Designing a nanobody against acetolactate synthase

The target is acetolactate synthase from Rhodobacterales, possibly a single domain of it: MTAPDLSAQETAAVALPSGLVVNYLDRIDESPTWRYRYIAPALDEDAVDFAAVAEDMEVLCATHALPQLQHDGRSPERIIVSLMSEKLDFGVMSPEVRQFFESYRVEDNLCIWEVF

The starting nanobody, numbered sequentially rather than by an antibody scheme, is: EVQLQASGGGLVQPGGSLRLSCAASGIESRSLFLSWYRQAPGKQREVVATIITNDAANYQDSVEGRFTISRDMAKNTVYLQMNSLKPEDTAVYFCNALVRLNGREEYWGQGTQVTVSS

The predicted pose of the binder on its target:
Amino acid sequence: MTAPDLSAQETAAVALPSGLVVNYLDRIDESPTWRYRYIAPALDEDAVDFAAVAEDMEVLCATHALPQLQHDGRSPERIIVSLMSEKLDFGVMSPEVRQFFESYRVEDNLCIWEVF
Amino acid sequence: EVQLQASGGGLVQPGGSLRLSCAASGIESRSLFLSWYRQAPGKQREVVATIITNDAANYQDSVEGRFTISRDMAKNTVYLQMNSLKPEDTAVYFCNALVRLNGREEYWGQGTQVTVSS
Repeated sequence: MTAPDLSAQETAAVALPSGLVVNYLDRIDESPTWRYRYIAPALDEDAVDFAAVAEDMEVLCATHALPQLQHDGRSPERIIVSLMSEKLDFGVMSPEVRQFFESYRVEDNLCIWEVF
Repeated sequence: EVQLQASGGGLVQPGGSLRLSCAASGIESRSLFLSWYRQAPGKQREVVATIITNDAANYQDSVEGRFTISRDMAKNTVYLQMNSLKPEDTAVYFCNALVRLNGREEYWGQGTQVTVSS
């Protein structure tokens, strides 16, 4: 039985509408922006459907990130959702790790995809 | 390939100023969250300032009023003007970009050392 050195907490896997399964990794306070990071091993597969992944990230913002921040008494202006095919420490680059992110402005308790 | 080149660090006395530059190559300038982070020995990397396309800058409380982030959209370059430097600003400074390029990717520059010492 192996336990991680830096974390004793287990994160539950979440199945998303496309069938993608993610594990919540952490969140980073970059106020008024909050960054939420998730592990999604299936991102390494050749046939990634970008439109479906974009919808999944919106669901993560609306059903996990924003409610968690609100429960903690936070009022974010923006949430960044990041998916990684495997865990990276923050600040580390690896060309072998596939990553997606989307940015959402928070308005009226909604995650609104940010066009920029 | 996308590259971020940070420069402008150095040794400066308390109260002094430095200007950091981060030039991005291999990306379209519209892409889009450009930030400066810093990491002191034994501490976690932390955001110092962030700028998005066309919009306001956000600053860590400890640097607000002293540091100014700016960018040149035509050159894909972000700057950090650091005034009234204090010993606690001593750190390696990293630029970061969240980029829309064939997917959504995050890039980090190699660090530039800032040392504030009397």

All structures and binding outcomes here are computed predictions, and none has been measured.

Q: Round 1 makes L32F/E106L. The binder's L32, in CDR1, grazes target F116, and its E106, in CDR3, forms a salt bridge with target R35. What happens?

A: Predicted affinity falls sharply, and the variant has no reliable pose. Leucine cannot pair with arginine's charge, a plausible cost, though the bulkier F32 may contribute.

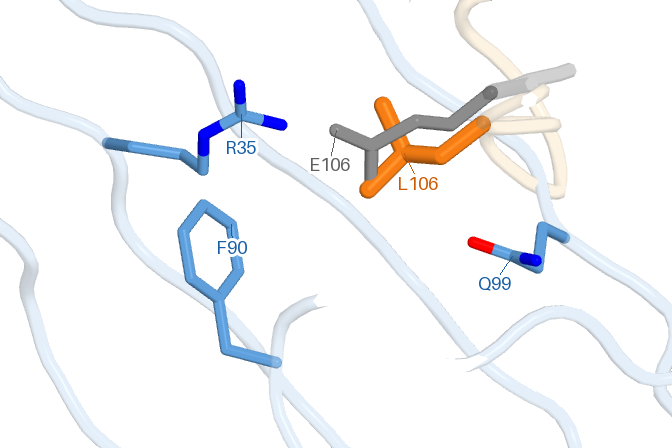
E106L, overlaid on the earlier pose near target R35, F90 and Q99, with the old side chain gray, the new one orange and target residues blue. Throughout, dashed lines are the polar contacts of just the one model drawn; the description keeps to bonds found in a majority of the models.

Q: Round 2 combines L32F/L98S. The binder's CDR3 residue L98 rests against target F101. How does it fare?

A: It is expected to be a far weaker binder. Its placement is uncertain, but a small, polar serine probably covers that aromatic ring poorly.

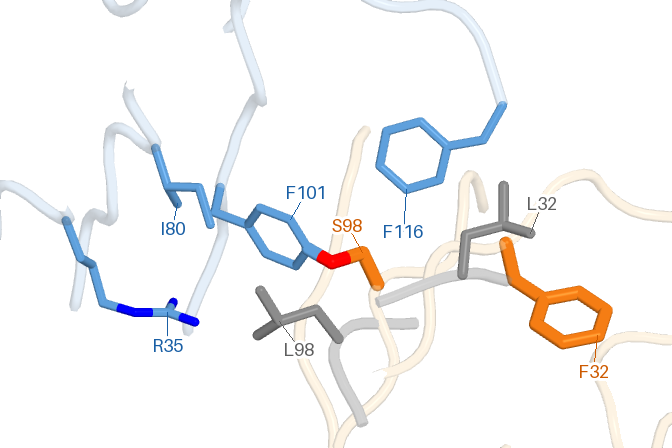
L98S and L32F with target R35, I80, F101 and F116.

Q: Round 3 tries F33H/N58V. The binder's F33, in CDR1, packs against target R78, S103 and F116, while its N58, in CDR2, meets target P32. What follows?

A: Computed binding drops steeply, with no dependable pose. Histidine may be too polar here, or valine a poor replacement for asparagine.

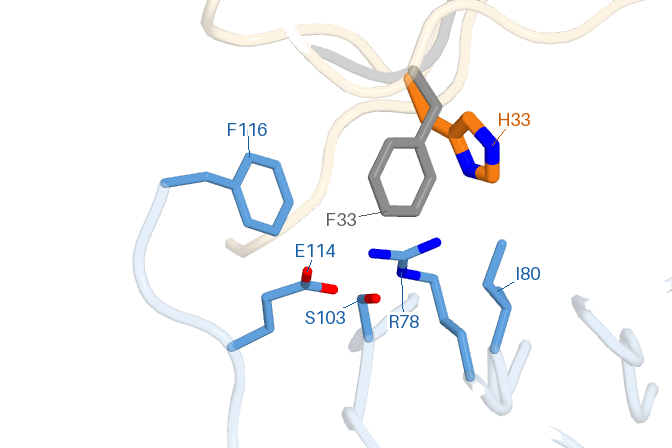
F33H, overlaid on the earlier pose near target R78, I80, S103 and F116.

Q: Round 4 makes F33Y/E106V, altering the same binder ring and the partner of target R35. What is the effect?

A: A large predicted loss results, and the model cannot place the variant confidently. Tyrosine's hydroxyl may fit badly, and valine cannot form the salt bridge.

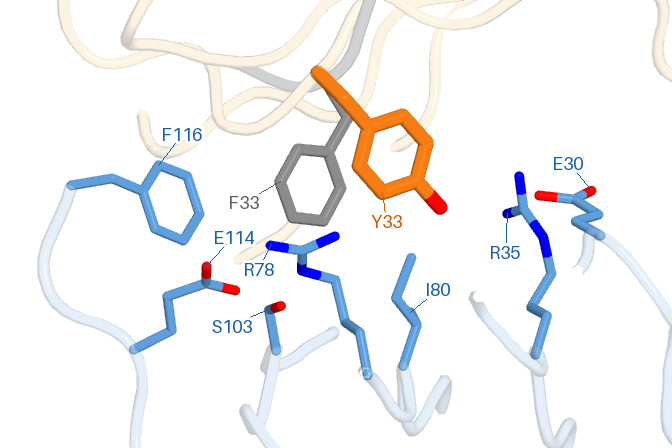
F33Y, overlaid on the earlier pose near target R35, R78, S103 and F116.

Q: Round 5 brings L98Y/E106D to the binder residues facing target F101 and R35. How does binding respond?

A: The modelled interaction gets much weaker, leaving no trustworthy pose. Aspartate keeps the charge but may fall short of target R35, and tyrosine adds a polar group to a greasy contact.

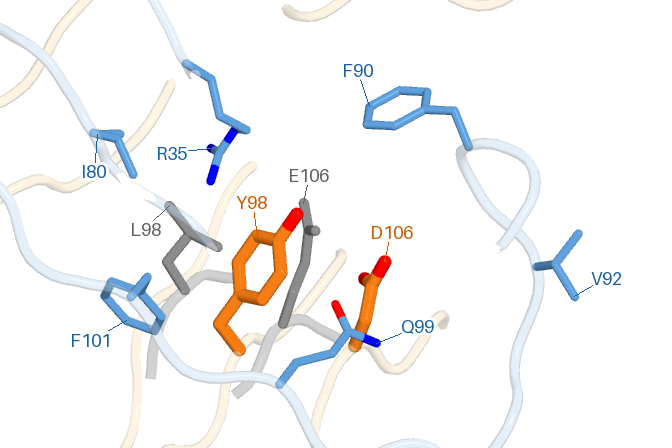
L98Y and E106D with target R35, I80, F90 and F101.

Q: Round 6 tests L32M/L98Q, replacing the binder leucines beside target F116 and F101. What comes of it?

A: Predicted affinity is far lower, and the docking is unresolved. Glutamine's amide probably suits the nonpolar contact poorly, although M32 could share responsibility.

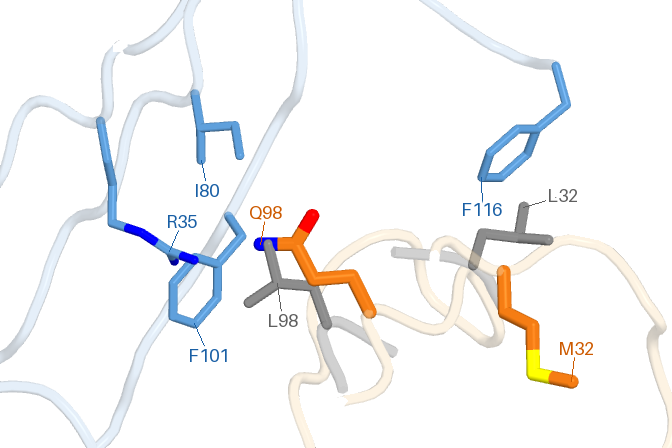
L98Q and L32M with target R35, I80, F101 and F116.

Q: Round 7 makes L98E/R104Q. The binder's L98 touches target F101, and its R104, also in CDR3, packs on target F101 and E102 and forms a salt bridge with the latter. What happens?

A: This is expected to be a weaker binder, again without a firm pose. Placing a charge against a hydrophobic ring and removing an ion pair could each hurt.

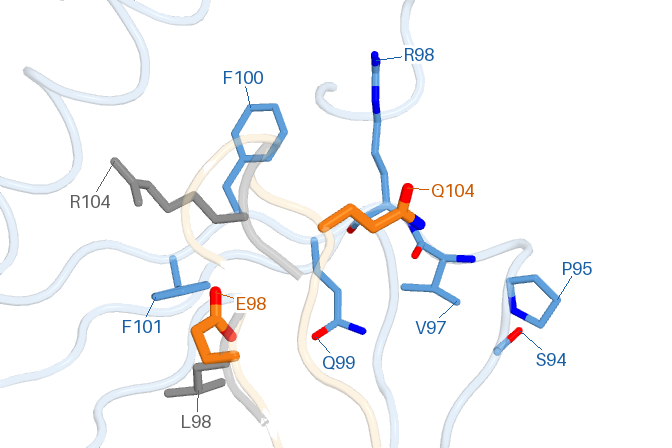
R104Q and L98E, overlaid on the earlier pose near target Q99, F100 and F101.

Q: Round 8 tries L32A/N102P. The binder's L32 only brushes target F116, and its N102, in CDR3, has no steady target contact. How does it fare?

A: Predicted affinity rises, and this becomes the working design. The new residues contact the target no more than the old ones did. The binder's R100 gains a hydrogen bond to the backbone of target F116, but loses one to the backbone of target E114 and its salt bridge with target E102. These contacts do not explain the gain. Proline may stiffen CDR3, or alanine relieve crowding.

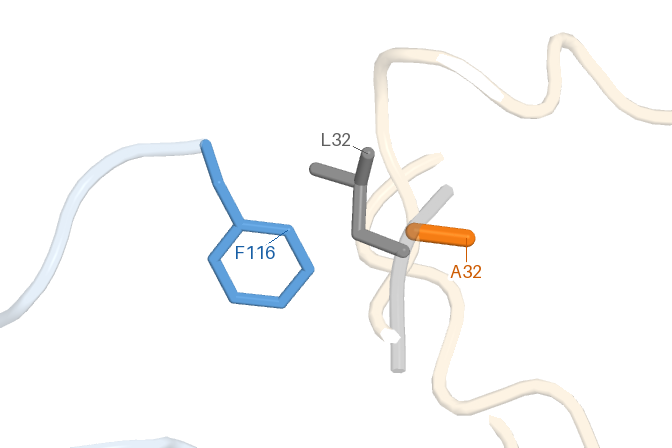
L32A beside target F116.

Q: Round 9 adds T53S/R100L. The binder's T53, in CDR2, packs on target F116, and its R100, in CDR3, both packs on that residue and hydrogen-bonds to its backbone. What follows?

A: Computed binding goes far down, and no convincing pose emerges. Leucine cannot make that side-chain hydrogen bond and serine lacks threonine's methyl, so the hold on target F116 may loosen.

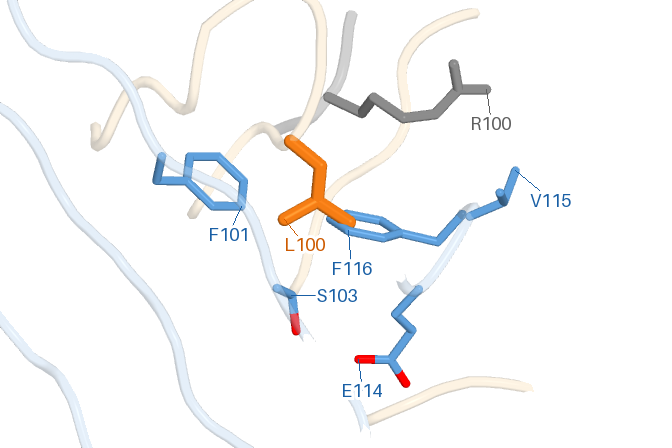
R100L, overlaid on the earlier pose near target F101, E114, V115 and F116.

Q: Round 10 makes F33M/E105G. The binder's F33 lies against target R78, S103 and F116, while its E105, in CDR3, skims target Q99 and F101. What is the effect?

A: The modelled interaction gets stronger, and both mutations join the working design. M33 packs on target I80 and F116, while G105 stays marginal. The binder's N58 gains a hydrogen bond to target R78, its R100 trades the backbone bond for a salt bridge with target E102, and its R104 shifts from target F101 to Q99. Flexible, nonpolar methionine may fit better, or glycine may let CDR3 settle; their effects cannot be separated.

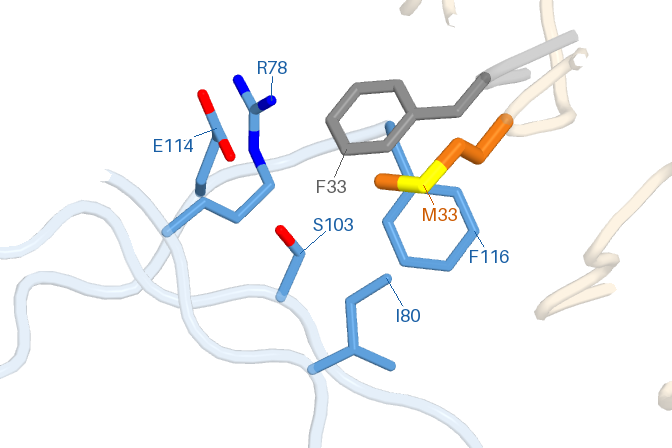
F33M with target R78, I80, S103 and F116.

Q: Round 11 tests N58S/R100L. The binder's N58 touches target P32 and hydrogen-bonds to target R78. Its R100 pairs with target E102 and packs on target F116. How does binding respond?

A: The result is a predicted loss. S58 retains only the contact with target P32, and L100 packs on target F101, E102 and F116. The added packing apparently does not repay the lost polar bonds.

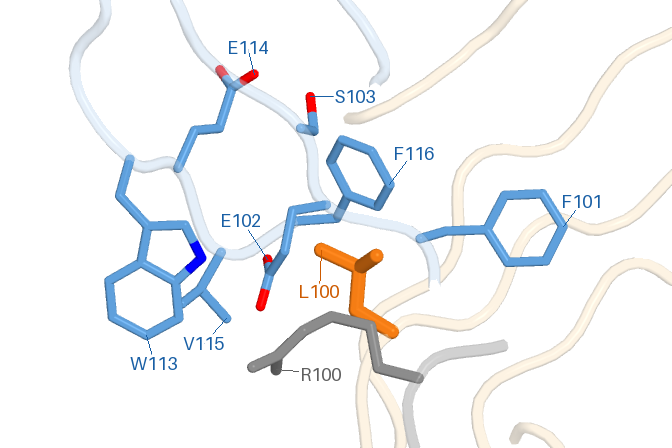
R100L with target F101, E102 and F116.

Q: Round 12 tries T53V/L98W. The binder's T53 now just grazes target V115 and F116, and its L98 packs on target R35, I80 and F101. What happens?

A: Predicted affinity holds about level, so the working design stays. V53 makes no steady contact, while W98 keeps leucine's partners and adds target S82. The site seems to have room for a large hydrophobic ring, with no net benefit in this pairing.

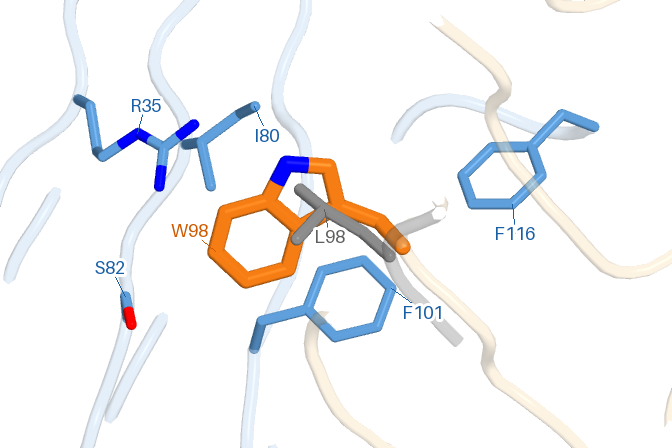
L98W with target R35, I80, S82 and F101.

Q: Round 13 combines E28S/R100L. The binder's E28, in CDR1, has no lasting target contact, and its R100 meets target E102 and F116. What comes of it?

A: Computed binding goes down. S28 also stays clear of the target, and L100 packs on target F101 and F116. The salt bridge disappears, as does the hydrogen bond from binder N58 to target R78, making position 100 the likelier cause.

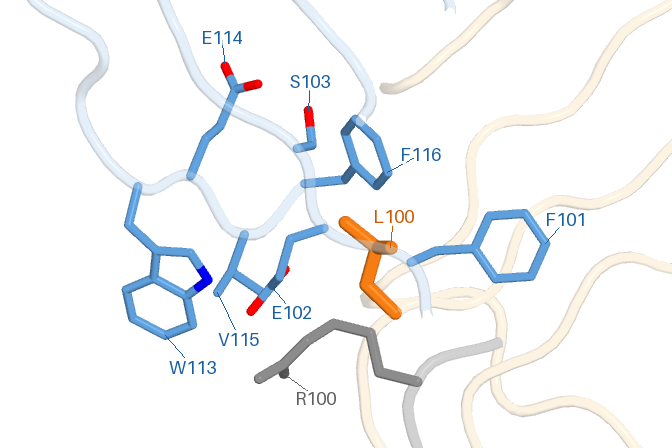
R100L beside target F101, E102 and F116.

Q: Round 14 makes R100L/L101G. The binder's R100 engages target E102 and F116, while its CDR3 neighbor L101 has no steady contact. How does it fare?

A: The modelled interaction is essentially unchanged, and the working design is kept. L100 packs on target F101, E102, S103 and F116. G101 forms a backbone-to-backbone hydrogen bond with target F101, and binder P102 reaches target F50 and F100. Glycine probably lets the loop draw closer, offsetting the missing salt bridge.

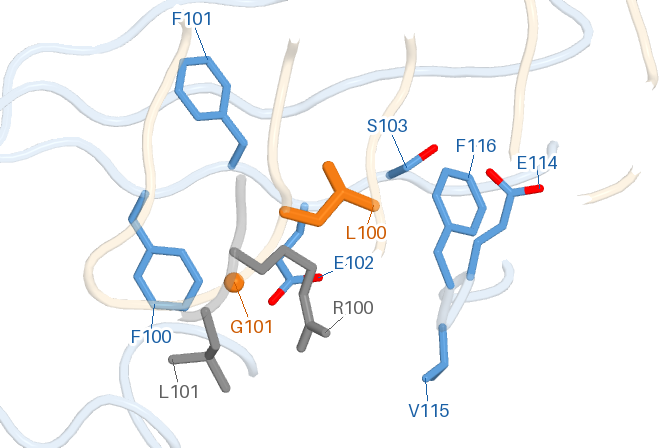
R100L and L101G with target F100, F101, E102, S103 and F116.

Q: Round 15 applies T53S/R100L to the current working design, where binder T53 skims target V115 and F116 and binder R100 pairs with target E102. What follows?

A: Predicted affinity falls. S53 hydrogen-bonds to the backbone of target F116, and L100 packs on target F101 and F116. That seems too little to replace the salt bridge and the bond from binder N58 to target R78, both of which vanish.

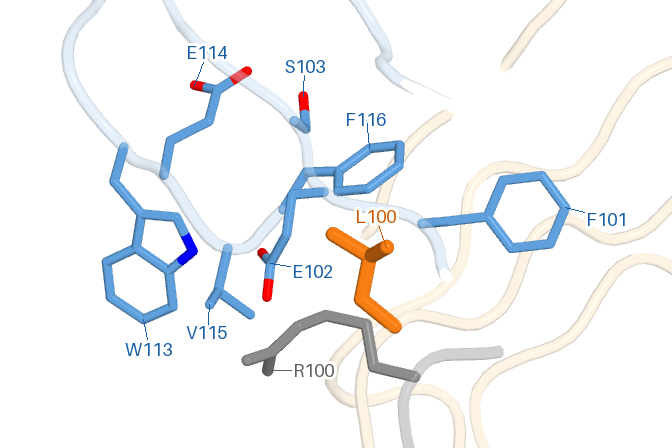
R100L near target F101, E102, V115 and F116.

Q: Round 16 tests R100I/G105Y. The binder's R100 contacts target E102 and F116, and its G105 lightly touches target Q99 and F101. What is the effect?

A: It is expected to be a much weaker binder. I100 packs only on target F116, and Y105 merely brushes target F101. Binder R104 takes over the salt bridge with target E102, but binder N58 loses target R78 and binder Y107 loses target M93. Branched isoleucine and the loss of glycine's flexibility may both distort CDR3.

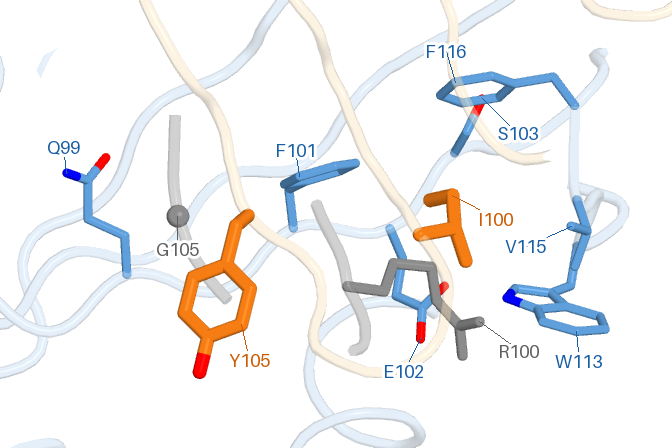
R100I and G105Y with target Q99, F101, E102 and F116.

The best design is the one from round 10, carrying L32A/F33M/N102P/E105G. It is expected to bind far more strongly than the start, with moderate confidence in its modelled interface: EVQLQASGGGLVQPGGSLRLSCAASGIESRSAMLSWYRQAPGKQREVVATIITNDAANYQDSVEGRFTISRDMAKNTVYLQMNSLKPEDTAVYFCNALVRLPGRGEYWGQGTQVTVSS

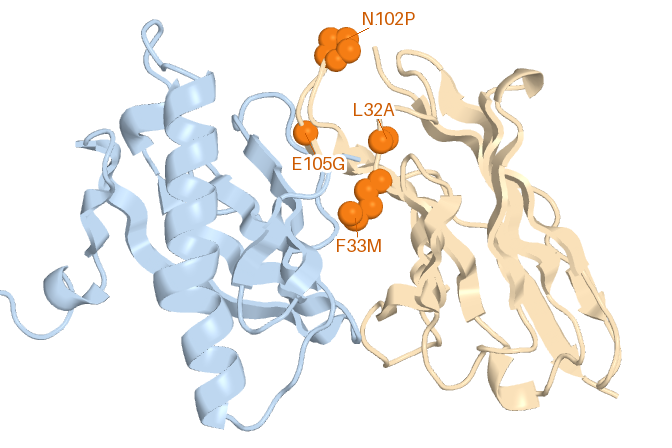
The final complex, with the target pale blue, the binder pale orange and side chains that differ from the start shown as orange spheres.

The predictions favor a binder that covers the target's hydrophobic residues and pairs with the charges beside them. Nonpolar side chains suit binder position 33, with methionine against target I80 and F116, and position 98, with leucine or tryptophan against target R35, I80 and F101. Binder E106 pairs with target R35, R100 with target E102, and N58 hydrogen-bonds to target R78. The framework, never varied here, contributes too: binder Y37 hydrogen-bonds to target E30 and R35, and binder W108 covers target F90, G91 and M93.

Away from the main contacts, the predictions favor small residues at binder positions 32 and 105 and proline at 102. They argue against polar groups at 33 or 98, replacing E106, and removing R100 without a compensating loop change such as L101G. Because every mutation came in a pair, each of these preferences remains an inference.